Side-chain replacements in a minibinder against a DUF3598 protein

The target is a DUF3598 domain-containing protein from Pseudomonadota.

Target sequence: MTALINEPGVREAMPLLASNEGVWEGWYRYYDAKTGELTDQHRSRLICRLFSKDGVDHYHQTNHYYWDDGRAEVRDFPAIYRDGRIWWDNDLIKGWAAAMQPDDFNRSTCLNWTRHDEPGIYLYEMIQNNDERTNRARTWQWFRDGKCYQRTLIDEVFVTRDWKNWSDESAPDI

Starting minibinder: DEDEDDFEYFEKQSKLHKLQNRLSRKLLAAAKAAGGDIKAMSKFLQKFFRKNSDNPDEVLDREEEVEEFLFSQI

Structure prediction before any mutation:
């Protein structure tokens, strides 16, 4: 069984996910699933990095969040590529992302993940990119006890592929 | 080599980000209780941690001293 030694890396196996490498800016908006009311929102800057270490491809995402009241947070989401997916297993989340090809378009990525700071929940995320790779929409469905209780809608614009030279001086003006 | 340096760098950055989040929550709550300027304090904290991102051990090895210093700014 020698074919397994030459498995493709993440750029070849998941070209849509790999096309997200770079910097994205946008908004996160959180909604109560029962009432539909907006419960929170903040701006974001996501820095998505691809690199290899010891023959393993890494997808490392850093999220900067900025609230209108001046609060800011920075969260890191390291992932590795293995067996057709990227995988998170850190102290904040556990989960995976996989490409979806239900049609002739290459526009959709599906994610399933859990958060350690909210035991008993799971999330499904969809990422859908436009063909120009300039915009994407992400949706989160938050489940607890078999019911969706919260939705997050995320709208992002691509800023640059050159994450290695990126310098973040302030919250995004969006 | 270069990729290995990136991995080690990002591991340290993650530790610094966790400390930054924890201290920022505490300091902003304290500044709010003291009637201070929350936006100004938040910008100060972001600049402080950004300045130290190139030398994260200066902060991570001195967490208690850093916390004391930051609280003295309120």
């Amino acid at each position: 069984m020698t074919a397994l030694i030459n498995e493709p890396g993440v750029r070849e196996a998941m070209p849509l996910l790999a096309s997200n490498e770079g910097v994205w800016e946008g908004w996160y908006r959180y909604y109560d699933a029962k009432t539909g009311e907006l419960t929170d929102q903040h701006r974001s800057r996501l820095i998505c990095r691809l690199f290899s270490k010891d023959g393993v491809d890494h997808y490392h995402q850093t999220n900067h969040y900025y609230w209108d009241d001046g609060r800011a947070e920075v969260r890191d989401f390291p992932a590795i590529y293995r067996d057709g997916r990227i995988w998170w297993d850190n102290d904040l989340i556990k989960g995976w992302a996989a490409a979806m090809q239900p049609d002739d378009f290459n526009r959709s990525t599906c994610l399933n993940w859990t958060r350690h700071d909210e035991p008993g929940i799971y999330l499904y995320e969809m990422i859908q990119n436009n063909d120009e790779r300039t915009n994407r929409a992400r949706t989160w469905q938050w489940f607890r006890d078999g019911k969706c209780y919260q939705r997050t809608l995320i709208d992002e614009v691509f800023v640059t592929r050159d994450w290695k030279n990126w310098s973040d001086e302030s919250a995004p003006d969006i | 080599d270069e990729d290995e340096d990136d991995f080690e760098y990002f591991e340290k950055q993650s530790k610094l980000h966790k400390l930054q989040n924890r201290l920022s929550r505490k300091l902003l709550a304290a500044a709010k209780a003291a009637g201070g300027d929350i936006k100004a304090m938040s910008k100060f904290l972001q600049k402080f941690f950004r300045k130290n991102s190139d030398n994260p051990d200066e902060v991570l090895d001195r967490e208690e001293e850093v916390e004391e210093f930051l609280f003295s700014q309120i």

All structures and binding outcomes described here are computed predictions, and none comes from an assay.

The first round makes the replacement S42P in the binder's second helix, and the variant looks like a far worse binder in prediction than the starting design. S42 rests against target G70 and hydrogen-bonds to its backbone, whereas the variant cannot be placed reliably on the target. Proline lacks the hydroxyl and tends to distort helices, and either could be responsible. The starting design remains the incumbent.

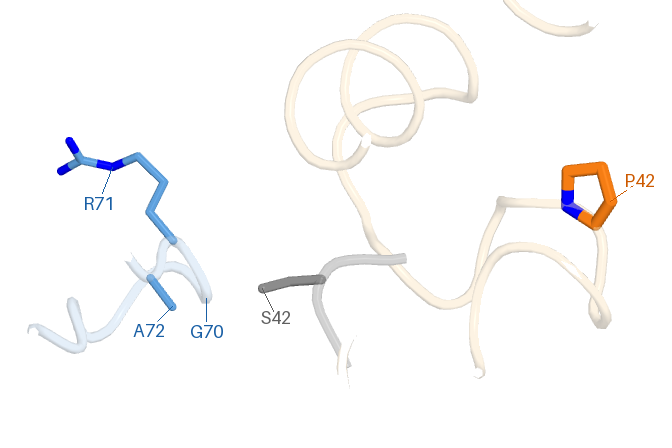
S42P laid onto the earlier design's pose near target G70, R71 and A72, with the old side chain gray, the new one orange and target residues blue. These views use one predicted model apiece and draw its polar contacts as dashes; the text goes by what most predictions agree on, which may be fewer bonds.

Round two tries F10Q in the first helix, for a predicted gain in affinity. Glutamine lies against the same target strand residues as phenylalanine, R49, F51 and H60, and binder D6 now reaches target F51. A slimmer, flexible side chain may fit this partly polar patch more easily than a ring. F10Q is carried forward.

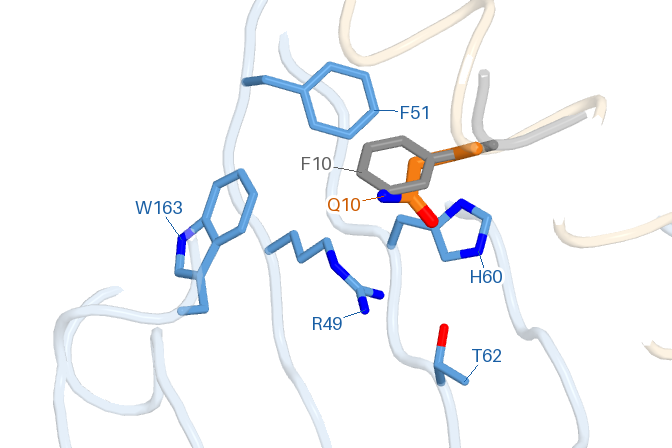
F10Q with target R49, F51, H60, T62 and W163.

Round three combines F7L and S14T in the first helix, and the variant shows improved binding in the model. Leucine keeps the contacts with target F51, K53 and H58, and threonine keeps the one with target D76, while salt bridges from binder E2 to target K164 and binder E4 to target K53 disappear. The contacts do not explain the gain, and neither replacement can be credited alone. Both join the incumbent.

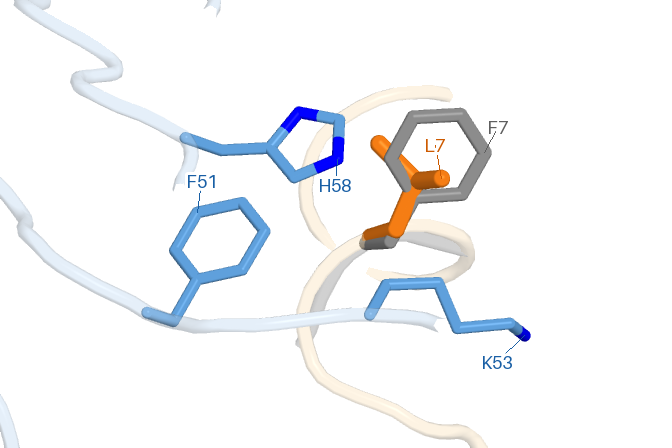
F7L with target F51, K53 and H58.

In round four, R50A and D54N in the second helix give a positive computed outcome. R50 lies against target E169, whereas alanine meets both D168 and E169. Binder residue 54, previously without a stable contact, grazes E169 as asparagine. Binder K51 also reaches E169, and binder D3 gains a backbone hydrogen bond with target S52. Less bulk at position 50 and one fewer negative charge may let the helix settle against this acidic stretch, though the effects are not separated. Both replacements are kept.

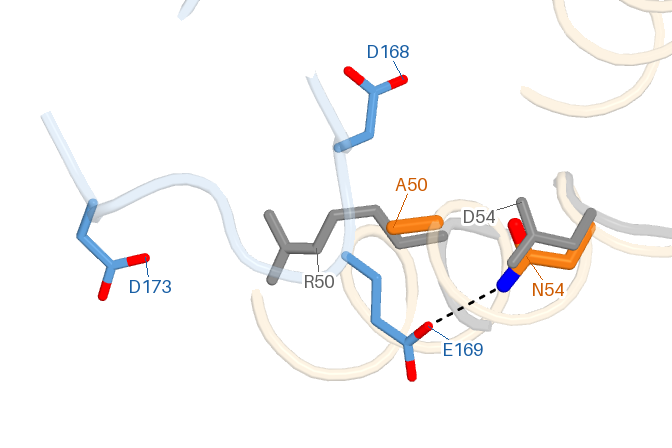
R50A and D54N with target D168, E169 and D173.

Round five introduces T14H, which is expected to make binding much weaker. Threonine touches only target D76, while histidine hydrogen-bonds to target D76 and D91 and reaches L92. However, the binder shifts, D3 loses its bond to target S52, and D6 loses target F51 and K164. The larger side chain seems to gain local contacts at the expense of the overall fit, and T14 stays.

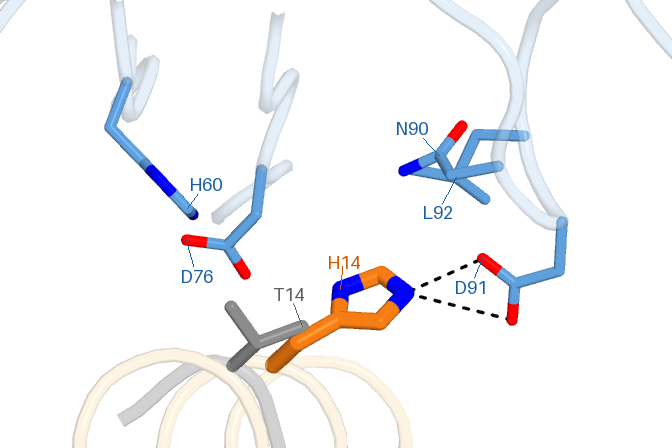
T14H with target H60, D76, N90, D91 and L92.

The sixth round pairs L7E with N21V, both in the first helix, and the variant is predicted to fall far short of the incumbent. No dependable pose emerges. Glutamate puts a charge where leucine covers target F51, K53 and H58. Valine cannot make the hydrogen bond to the backbone of target V74 that N21 forms while resting on E73 and V74. Either change could be damaging, and neither is kept.

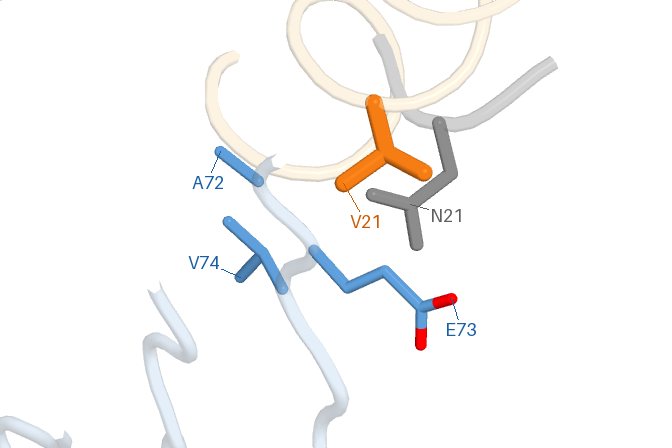
N21V with target A72, E73 and V74.

Round seven tests R25F in the first helix and I38R in the second, and the modelled variant looks like a worse binder than the incumbent. Phenylalanine gives up the salt bridge from R25 to target E73 and finds no lasting partner. At position 38, glancing contacts with target D69 and G70 become equally faint ones with D69 and R71. Binder A50 also loses target D168, and binder K51 loses target E169. The missing charge pair is a plausible cause, and the pair is discarded.

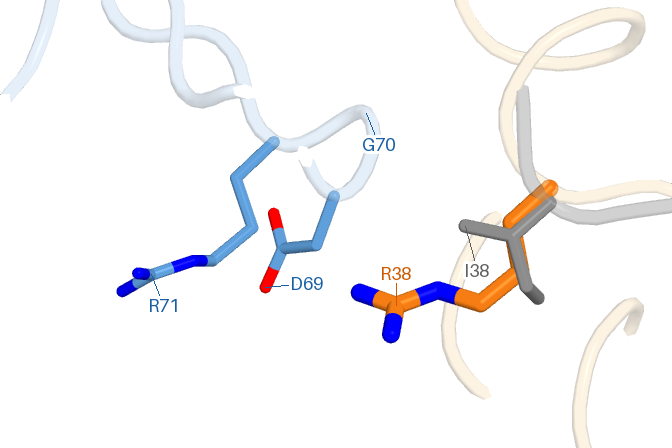
I38R with target D69, G70 and R71.

Round eight joins E2R, in the N-terminal loop, to H17Y, in the first helix, with a large predicted loss in affinity. In the incumbent, E2 lies along target K53 and D54 and hydrogen-bonds to the backbone of target D54 and G55, while H17 sits on target V74 and D76 and hydrogen-bonds to the latter. The variant has no reliable pose. Tyrosine may be too long for the site, but the charge reversal could also matter. The incumbent stands.

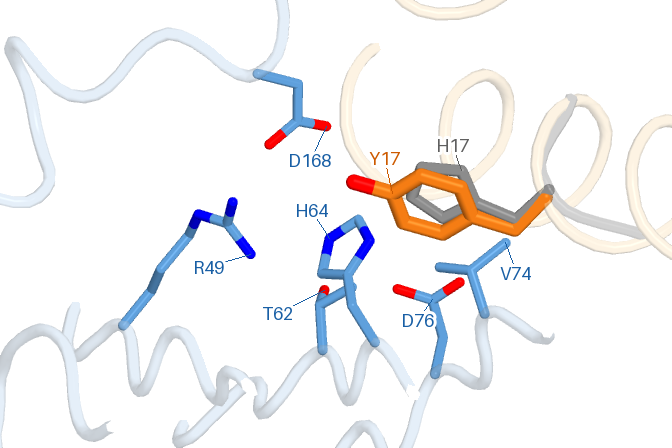
H17Y laid onto the earlier design's pose near target R49, T62, H64, V74, D76 and D168.

In round nine, the variant carrying E4K and H17R shows reduced binding in the model. Arginine keeps target V74, forms a salt bridge with D76 and hydrogen-bonds to T62, but comes close to the like charge of target R49. Residue 4 moves from target K53 to K164. The pose shifts, and binder D5 picks up target F51, W163 and K164 as binder D3 and D6 lose contacts. The new interactions apparently do not repay the rearrangement, and both replacements are dropped.

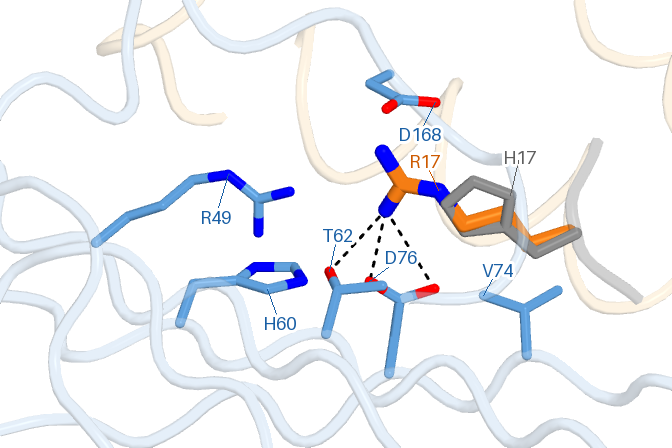
H17R with target R49, H60, T62, V74, D76 and D168.

Round ten couples K18I, in the first helix, with I38R, and the computed outcome is negative. This time R38 forms a salt bridge with target D69, but isoleucine abandons the one between K18 and target D91 and makes no stable contact. The bond from binder D3 to target S52 also goes. The new charge pair seems not to compensate for these losses, so the incumbent is unchanged.

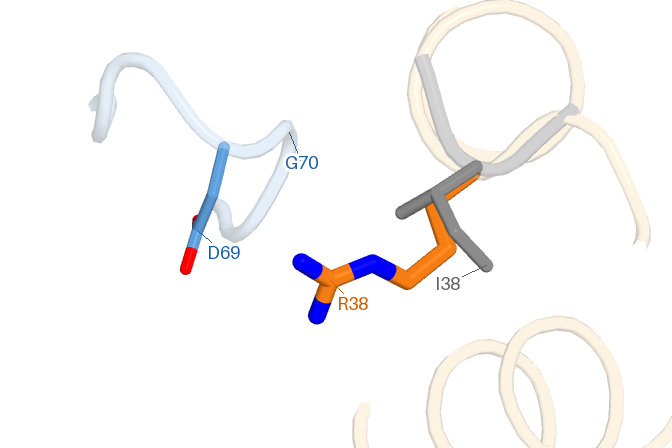
I38R with target D69 and G70.

Round eleven adds E8V and A50E, which are expected to make binding weaker. Position 8, in the first helix, has no persistent target contact in either form. Glutamate at position 50 no longer meets target D168 and places its charge beside target E169, which binder K51 ceases to touch. Repulsion from this acidic stretch is the likeliest explanation, although an indirect effect of valine is possible. Neither is retained.

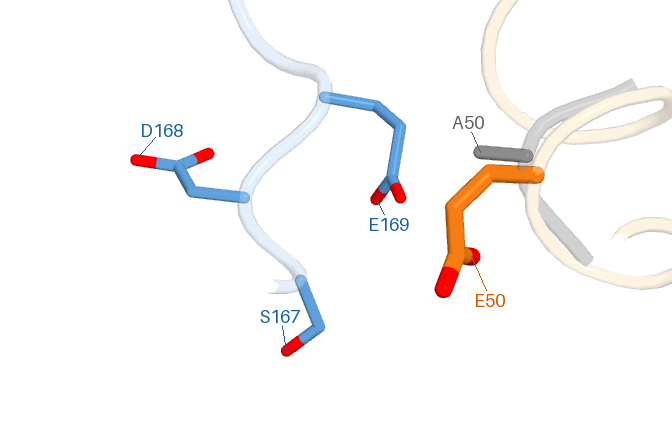
A50E with target S167, D168 and E169.

The twelfth round brings together R25V and K39D, and the variant is predicted to underperform the incumbent by a wide margin. R25 bridges to target E73, and K39, in the second helix, rests on target D69 and hydrogen-bonds to the backbone of D68. Neither new residue holds a contact, and binder Q46 and A50 lose target A72 and D168, respectively. Removing positive charges that face acidic residues, and adding a negative one, probably loosens this part of the interface. Both are rejected.

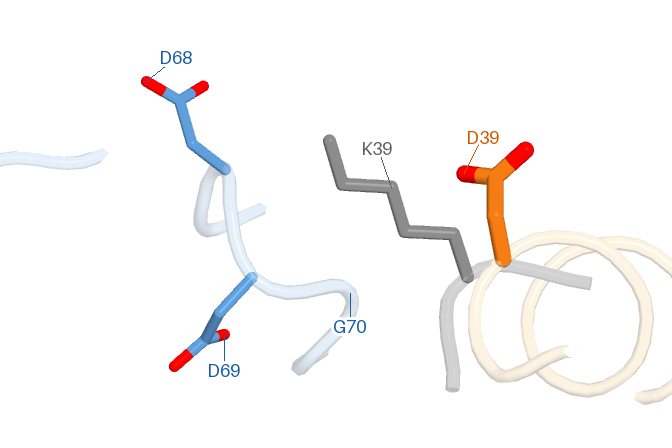
K39D with target D68, D69 and G70.

Round thirteen makes the single replacement Q10H, which looks like a worse binder in prediction. Histidine still lies against target R49, F51 and H60, but lacks the hydrogen bond to R49 that Q10 makes in the incumbent. Binder D3 loses its bond to target S52, and binder D6 its salt bridge to target K164. As with phenylalanine, a rigid ring may fit poorly here, and Q10 stays.

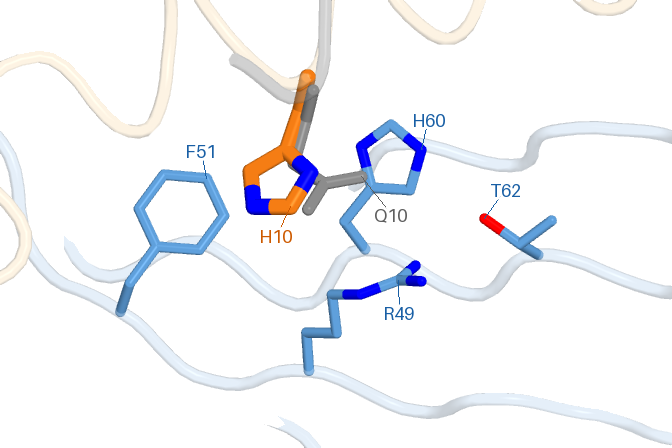
Q10H with target R49, F51, H60 and T62.

Round fourteen tries E4D with Q10L, and predicted affinity is essentially unchanged. The shorter aspartate only brushes target K53. Leucine keeps target R49, F51 and H60 without the hydrogen bond, and the bond from binder D3 to target S52 is again absent. Unless the replacements offset each other, neither bond is essential, and shape may matter more than polarity at position 10. The incumbent is retained.

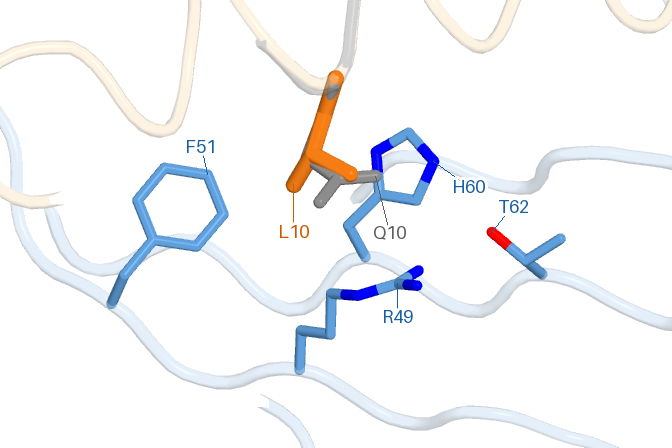
Q10L with target R49, F51, H60 and T62.

In round fifteen, the variant with L7W and I38Y shows reduced computed binding. Tryptophan keeps target F51 and K53 but loses H58. Tyrosine settles on target G70, while binder S42 stops packing there and binder N21 comes away from target E73. The bulky rings may disturb existing contacts, though their shares of the loss are unknown. Neither is carried forward.

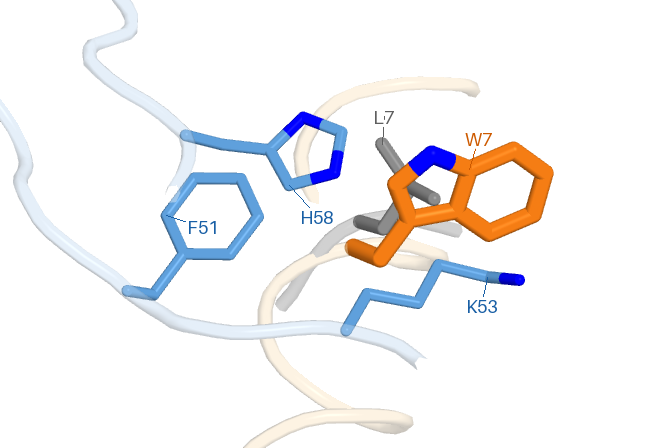
L7W with target F51, K53 and H58.

Round sixteen introduces E4Y and R25Y, and the computed outcome is negative for binding. Neither tyrosine engages the target steadily, so residue 4 loses target K53, which binder D5 takes up, and residue 25 loses its salt bridge to target E73. Every variant lacking R25 fares worse, which suggests that this bridge matters, although each carries a second replacement. The incumbent stands.

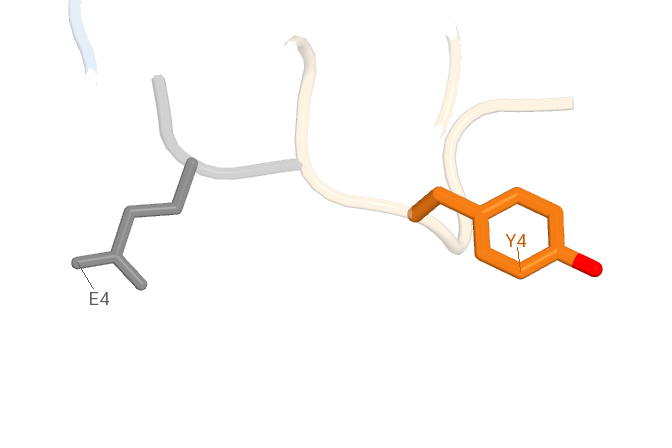
E4Y, with the old binder laid onto the new pose and no target residue near enough to be drawn.

The best design is therefore the one from round four, carrying F7L, F10Q, S14T, R50A and D54N. It is predicted to bind far better than the starting design, and its interface is modelled with confidence.

Final sequence: DEDEDDLEYQEKQTKLHKLQNRLSRKLLAAAKAAGGDIKAMSKFLQKFFAKNSNNPDEVLDREEEVEEFLFSQI

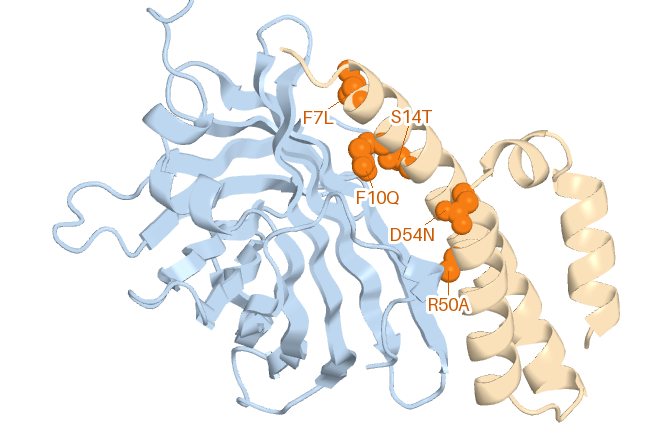
The final complex, with the target pale blue, the binder pale orange and side chains that differ from the start as orange spheres.

Against this target, the predictions favor modestly sized side chains where the first helix crosses the strands. These are leucine at binder position 7, over target F51, K53 and H58; glutamine, or perhaps leucine, at 10, over target R49, F51 and H60; and a small residue such as threonine at 14, beside target D76. They also favor keeping the hydrogen bonds from binder H17, N21 and S42 to target D76, V74 and G70, respectively, and the positive charges of binder K18, R25 and K39 facing target D91, E73 and D69. Near target D168 and E169, the preferred combination is alanine at 50 and neutral asparagine at 54.

The predictions disfavor proline at 42, rings at 10 and histidine at 14. Less certainly, because the evidence comes from paired replacements, they disfavor added bulk at 7, 17 and 38, and acidic residues at 7, 39 and 50. Extra local contacts bring no predicted benefit in the variants where the binder shifts from its pose.